A minibinder for the C-terminal helix and strand of Aste57867_10850

The binder covered a surface at the C-terminal end of the target sequence, where a helical stretch led through a short loop into a strand. The target was the Aphanomyces protein Aste57867_10850, possibly just one domain of it, and the binder was a 68-residue minibinder. All structures and all gains or losses in binding described here came from computation, and none was checked by experiment.

Target sequence: MFAKQYNNTAATFVFGWNNFLCPSSWLQQTITMRPNLLLHPTQRSLLDAIDTSIVTVLSQARSLGSVVVVYDDSMSQLEQLCTYYFPQCTRLFCAASDIAFVPHTPHGLNAIHQTKAMVFGASSLRQNCICVAPDAVRRGKFVSTPTAWPSMAQVLHHLSVLGQGLLSHVAQYHAALDICL

Starting binder: MEKVTFRRVVTKPDGKILIQEIIEKDGTTYVDVTRVDGENSYPYRARVKNEDAAFDWIGFTLEMWLNQ

Predicted structure:
Amino acid sequence: MFAKQYNNTAATFVFGWNNFLCPSSWLQQTITMRPNLLLHPTQRSLLDAIDTSIVTVLSQARSLGSVVVVYDDSMSQLEQLCTYYFPQCTRLFCAASDIAFVPHTPHGLNAIHQTKAMVFGASSLRQNCICVAPDAVRRGKFVSTPTAWPSMAQVLHHLSVLGQGLLSHVAQYHAALDICL
Amino acid sequence: MEKVTFRRVVTKPDGKILIQEIIEKDGTTYVDVTRVDGENSYPYRARVKNEDAAFDWIGFTLEMWLNQ
Repeated sequence: MFAKQYNNTAATFVFGWNNFLCPSSWLQQTITMRPNLLLHPTQRSLLDAIDTSIVTVLSQARSLGSVVVVYDDSMSQLEQLCTYYFPQCTRLFCAASDIAFVPHTPHGLNAIHQTKAMVFGASSLRQNCICVAPDAVRRGKFVSTPTAWPSMAQVLHHLSVLGQGLLSHVAQYHAALDICL
Repeated sequence: MEKVTFRRVVTKPDGKILIQEIIEKDGTTYVDVTRVDGENSYPYRARVKNEDAAFDWIGFTLEMWLNQ
């Protein structure tokens, strides 16, 4: 019954880094006050879990298709942040990783929409994608959260939802999707 | 407010659970999907065009989940 052609297949996953994969606004506040300080065990545990979850989600996506990560700040700031707080993620920046990192600009977003991308991001990424390619929204797949400045626990939670098979469901489903985590 | 118009709970032999609901709220149709694995729960909400689309998503996600 549901064995129709959901298998066309060259998917491009677009993930927002800021306030979706990473609790970047929360960390910016915390880092500004306490750079390089010894973390409480609870904070360390959450950061380690987020680090692992980012790699898990991006690896699952890469097994299903092409992966693009969109970042708001500079690439060097992103790399520095990962070196100190998400060491597992530092492997994602190697040229051999097959993960593209793209700045959050109208030009970059427009090019991504032309490839029929599936967008996973904070509400701002979804809104900016809609602004540059309105027709793509009716045919596109969007996964977002309502929380603009998520905590570490909130990020970990929605990453865990993604890691439980949702990526393959989004990739294989034949029609447009609008999912809120 | 919200009105649940359909609900299905499916349990795998390994104890994993899938909960699917169709929600009508203010003229908009949603599908709430929750996967349960032990003490952990993984919910999300999909906004769909209408009830036909809701049942299509429900059937698709059940089939995919059963094959995992």

The binder's fourth strand paired with the target strand through backbone hydrogen bonds, from Arg45 to target Cys180 and from Arg47 to target Asp178. On the same binder strand, Tyr44 lay against target Val161, Leu166, Ile179 and Leu181, while the binder's helix covered the area around target His169 and Tyr173. Each mutant was made from the best design so far, called the reference, and compared with it.

The first mutant combined S41H, D56Y and F60Y, and its predicted affinity decreased sharply. In the binder's helix, Asp56 had hydrogen-bonded to target Tyr173, and Phe60 had rested against target His169, Gln172 and Tyr173. Ser41, on the fourth strand, had only grazed target His157. The mutant could not be placed reliably. The tyrosines may have crowded the interface, but no single mutation could be blamed.

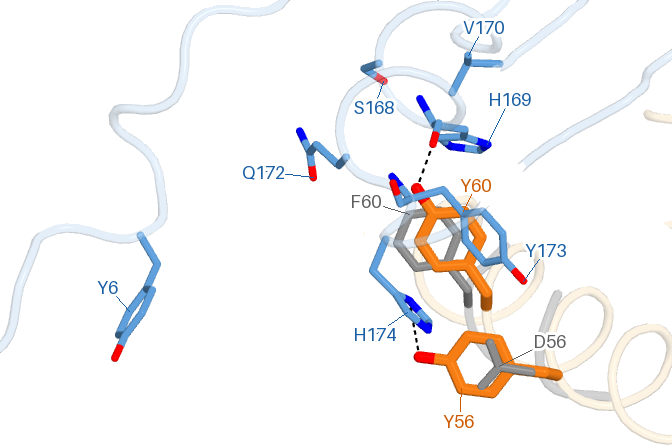
F60Y and D56Y near target His169, Gln172 and Tyr173, with old side chains in gray, new ones in orange and target residues in blue. These views use one predicted model apiece and draw its polar contacts as dashes; the description keeps to bonds found in a majority of the models.

M64Y made the modelled interaction much weaker. Met64, on the binder's helix, had lain against target His169 and Gln172, and with tyrosine no dependable binding arrangement emerged. A rigid ring probably fitted poorly where a flexible chain had sat.

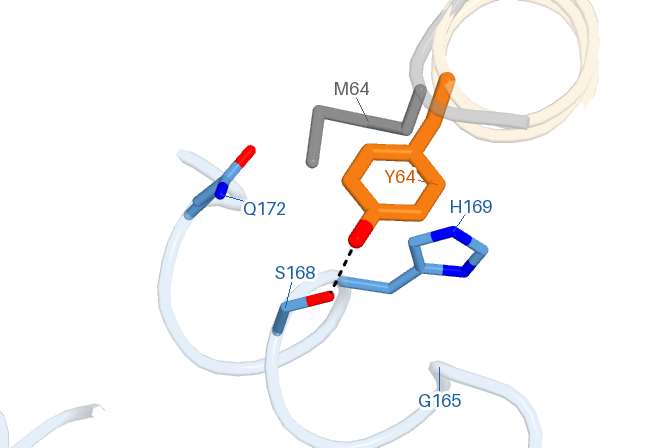
M64Y beside target Gly165, Ser168, His169 and Gln172.

With A46G and R47N in the fourth strand, predicted affinity fell steeply. Ala46 had brushed target Asp178 and Ile179, while Arg47 had made both a backbone hydrogen bond and a salt bridge with Asp178. Neither new residue held a contact, and the binder sat differently. Losing the charge pair and adding a flexible glycine could each have loosened the strand pairing.

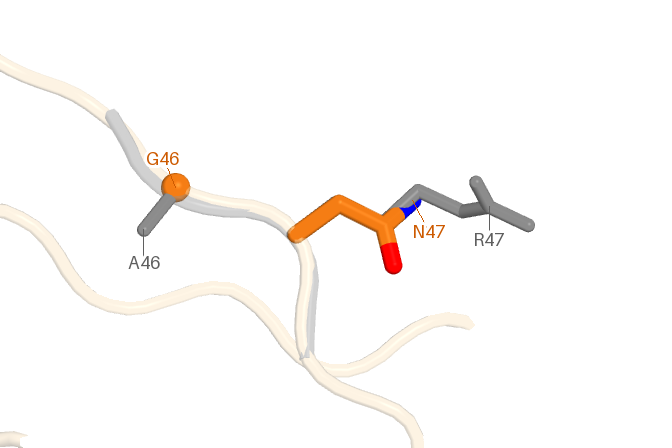
R47N and A46G, with the old binder laid onto the new pose.

S41E left predicted affinity essentially unchanged. Glutamate, like serine, only skimmed target His157, as might be expected at the rim of an interface. Elsewhere, binder Arg35 lost its hydrogen bond to target His169. The starting design remained the reference.

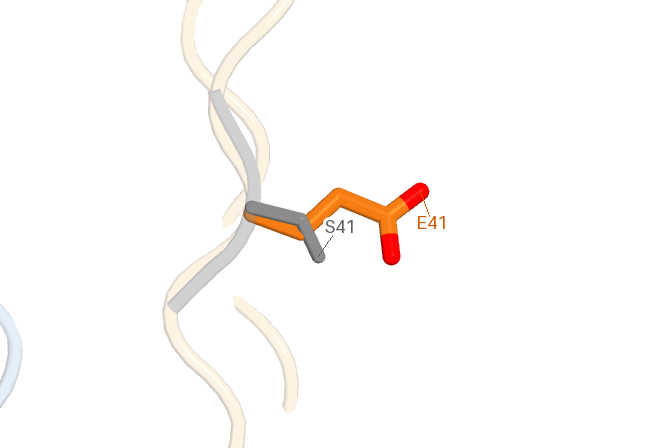
S41E, with no target residue close enough to be drawn.

The helix mutations W57V and E63V gave a far weaker modelled interaction. Trp57 had spanned target His169, Tyr173, Leu177 and Ile179, whereas Glu63 had no lasting contact. No trustworthy pose was found for the mutant. Valine cannot fill the space of a tryptophan, which made W57V the likelier cause, although it was not tested alone.

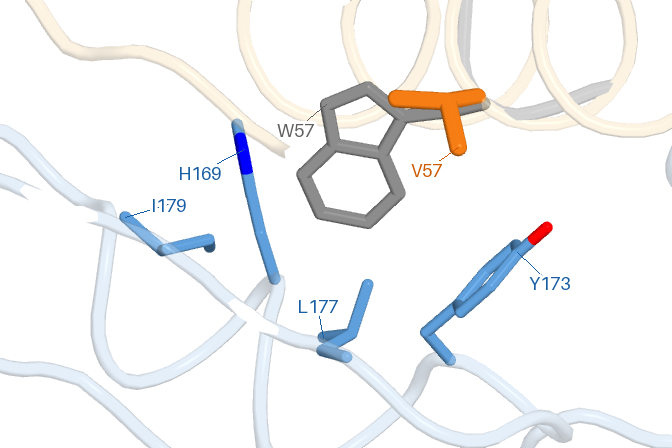
W57V laid onto the earlier design's pose, among target His169, Tyr173, Leu177 and Ile179.

When Y42L was paired with E63Y, predicted affinity decreased greatly. On the fourth strand, Tyr42 had covered target Ser160, Val161 and Gln164, and leucine no longer reached Val161. Binder position 63 stayed out of contact. Binder Ala46, Arg47 and Trp57 gained some packing, but Tyr44 lost target Ile179, and the backbone hydrogen bonds to target Asp178 and Cys180 disappeared. The new packing apparently could not make up for the disturbed strand pairing.

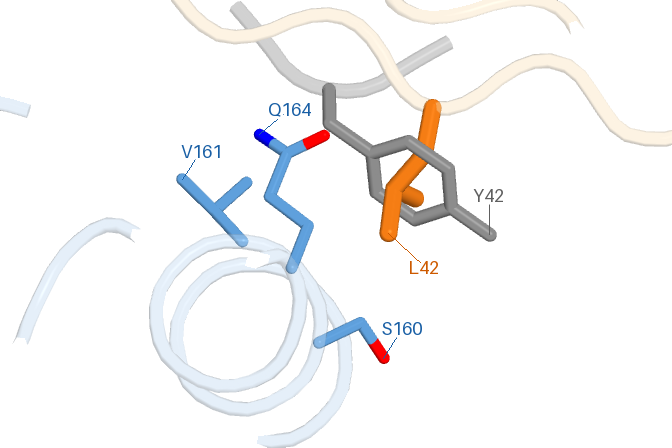
Y42L against target Ser160, Val161 and Gln164.

Y42N on its own also left the modelled interaction much weaker, and the binder's position became uncertain. A short, polar asparagine presumably could not replace the broad ring that had lain across target Ser160, Val161 and Gln164.

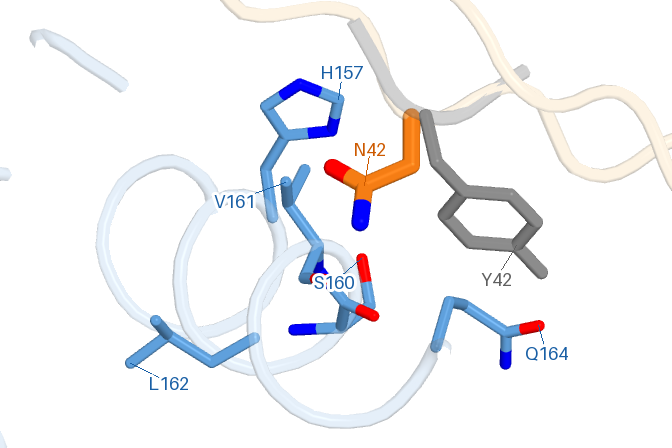
Y42N laid onto the earlier design's pose, near target Ser160, Val161 and Gln164.

The next mutant carried R35A and F60H, and the modelled interaction got stronger. Arg35, on the third strand, had touched target Gln164 and Gly165 and hydrogen-bonded to the Gln164 backbone and to His169. Alanine gave all of this up. His60 kept the old ring's packing against target Gln172 and Tyr173 and added a hydrogen bond to the His169 backbone, while binder Met64 gained contact with target Ser168. A ring able to hydrogen-bond plausibly suited this partly polar patch, though the two mutations were not separated. This mutant became the reference.

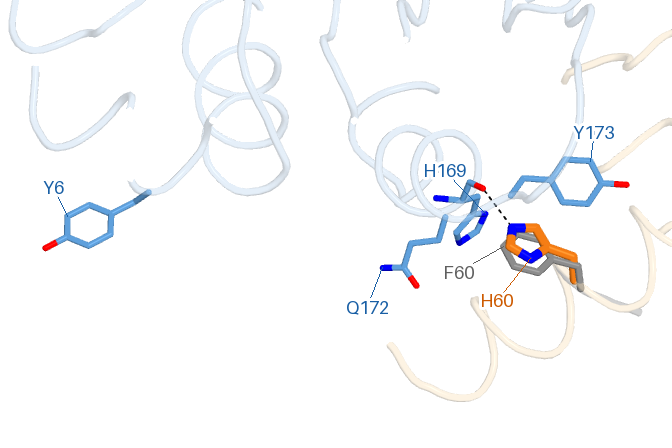
F60H among target Tyr6, His169, Gln172 and Tyr173.

E63D with M64Y brought a large decrease in predicted affinity. Glu63 had made no stable contact, but Met64 had fitted against target Ser168, His169 and Gln172. No convincing complex was obtained, just as with M64Y alone, so the tyrosine was the probable cause.

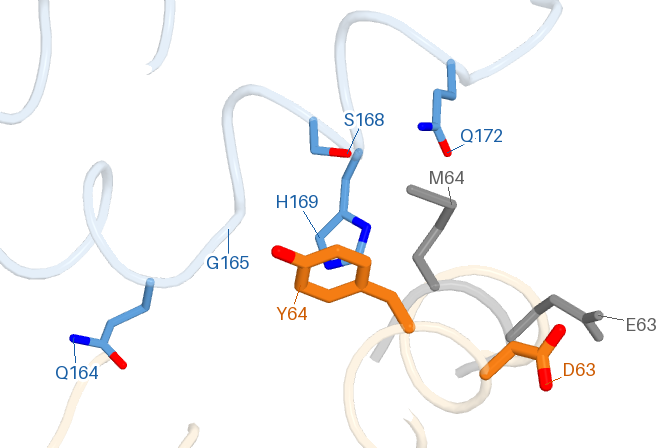
M64Y and E63D near target Ser168, His169 and Gln172.

R8K, S41E and A46L together increased predicted affinity. Leu46 lay against target Leu177, Asp178 and Ile179, a stretch that alanine had hardly reached, and binder Thr61 gained contact with target His169. Lys8, on the first strand, made no lasting contact, and Glu41 only grazed target His157. Added hydrophobic packing was one possible explanation, but the leucine had not been tested alone. All three mutations were carried forward.

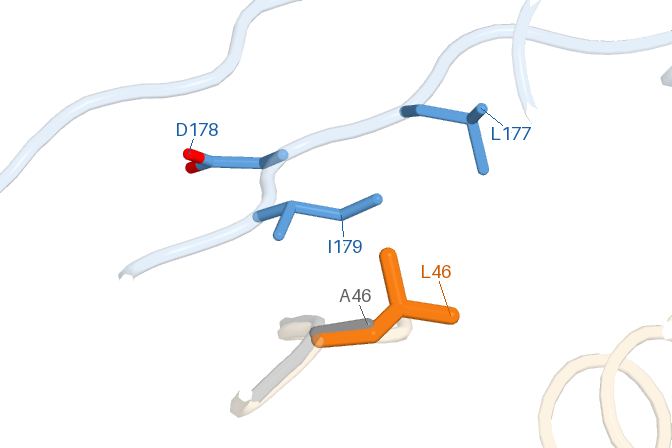
A46L beside target Leu177, Asp178 and Ile179.

With A35Q, the modelled interaction got stronger again. Alanine had offered the target nothing, whereas glutamine hydrogen-bonded to the backbone of target Gln164, as the original arginine had. Binder Thr61 lost its contact with target His169. The gain probably came from a neutral polar side chain long enough to reach that backbone, and the mutant became the new reference.

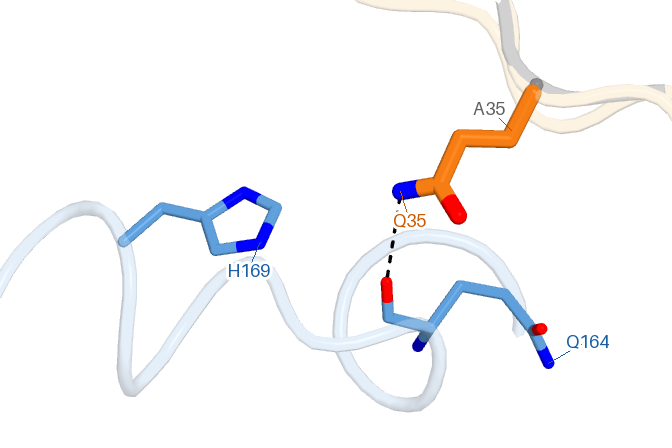
A35Q near target Gln164 and His169.

L46R cut predicted affinity severely. The leucine's contacts with target Leu177, Asp178 and Ile179 vanished, arginine formed none that lasted, and the binder adopted another pose. Despite the nearby aspartate, a long charged side chain seemed unsuited to this largely hydrophobic spot.

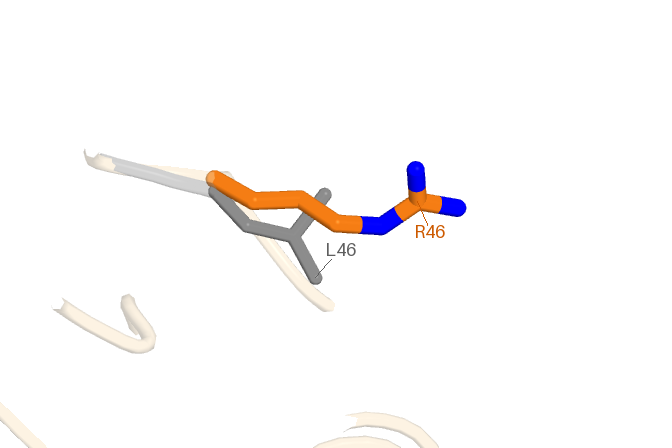
L46R, with the old binder laid onto the new pose.

Combining L46P, W57F and M64F made the modelled interaction far weaker. Pro46 retained only target Ile179, Phe57 lost that same residue, and Phe64 kept the methionine's partners. Binder Tyr44 and Asp56 lost packing against target Leu181 and Tyr173, respectively. Binder Tyr44, His60 and Thr61 made new contacts with target His169, although His60 lost its bond to that residue's backbone. Proline distorts strands and phenylalanine covers less than tryptophan, but any of the three mutations could have contributed.

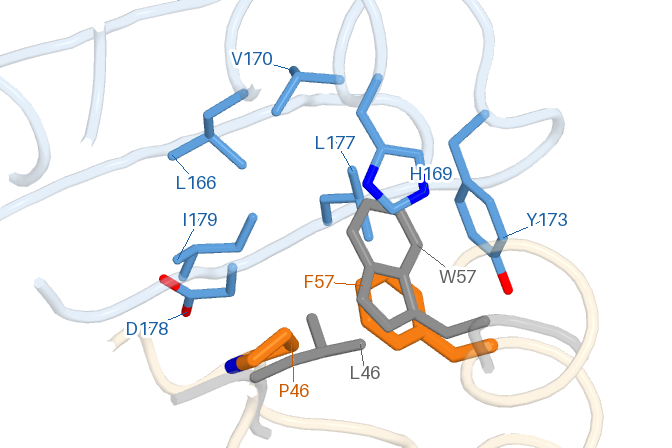
W57F and L46P near target His169, Tyr173, Leu177 and Ile179.

For the mutant with Y42H, H60F and L66R, predicted affinity decreased. His42 kept the tyrosine's partners, and helix position 66 had no regular contact before or after. Phe60 lay against target His169, Gln172 and Tyr173 without the histidine's hydrogen bond, and binder Asp56 lost its packing against Tyr173. This was consistent with a useful bond from His60, though the smaller ring at position 42 might also have mattered.

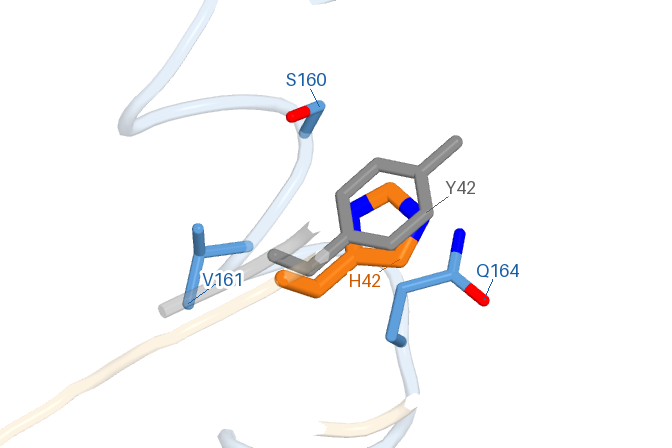
Y42H against target Ser160, Val161 and Gln164.

The reversion L46A left the modelled interaction about as strong as before, and the reference kept its leucine. Alanine lost target Leu177 and merely brushed Asp178 and Ile179, so the contacts did not explain the result. It cast doubt on leucine packing as the source of the earlier gain from three mutations.

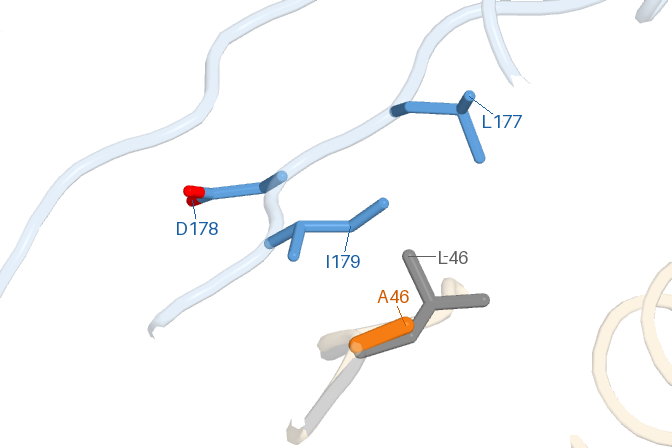
L46A beside target Leu177, Asp178 and Ile179.

After L46K, predicted affinity was much lower. Lysine kept none of the leucine's contacts with the target strand, and the binder shifted, as it had with arginine. Since alanine was tolerated, the trouble appeared to be the long, positively charged side chain more than the missing leucine.

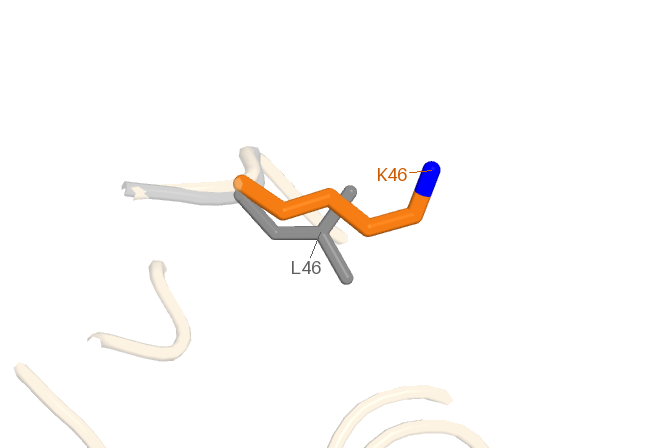
L46K, with the old binder laid onto the new pose.

D56G weakened the modelled interaction greatly. In the reference, Asp56 had hydrogen-bonded to target Tyr173 and His174 and leaned against the tyrosine, while glycine held no contact. The mutation probably removed a polar anchor on the target loop, and glycine may also have destabilized the binder's helix.

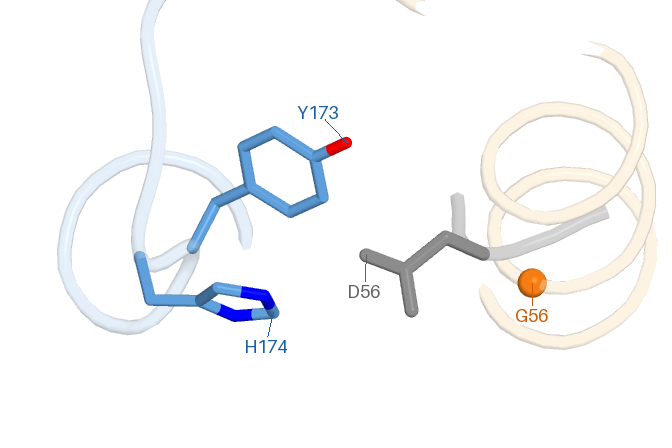
D56G near target Tyr173 and His174.

The best design overall was the reference established by A35Q. It differed from the start by R8K, R35Q, S41E, A46L and F60H, its predicted affinity was much higher, and its interface was modelled with confidence.

Final binder: MEKVTFRKVVTKPDGKILIQEIIEKDGTTYVDVTQVDGENEYPYRLRVKNEDAAFDWIGHTLEMWLNQ

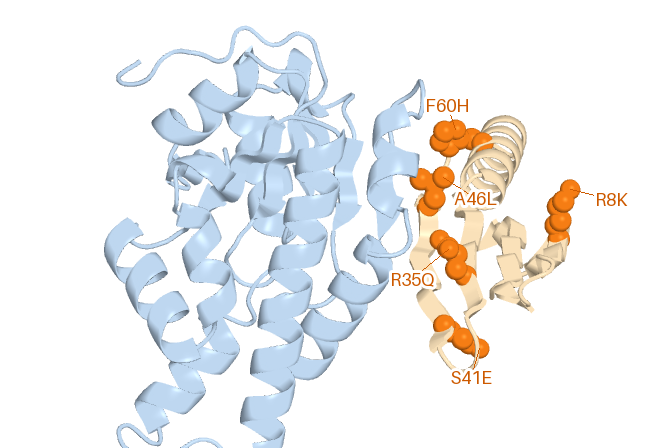
The final complex, with the target in pale blue, the binder in pale orange and side chains that differ from the start as orange spheres.

The predictions favored a binder whose backbone at positions 45 and 47 paired with target Cys180 and Asp178. Around that pairing lay large aromatic binder residues: Tyr42 on the target helix, with Tyr44 and Trp57 reaching between helix and strand. Position 46 accepted a nonpolar leucine or alanine, and flexible methionine suited position 64. The favored polar contacts ran from binder Gln35 and His60 to the backbones of target Gln164 and His169, and from binder Asp56 to target Tyr173 and His174. The predictions argued against arginine or lysine at 46, tyrosine at 64, asparagine at 42 and glycine at 56. Less certainly, because the mutations came in combinations, they also argued against shrinking Trp57, replacing Arg47, or putting glycine or proline in the pairing strand.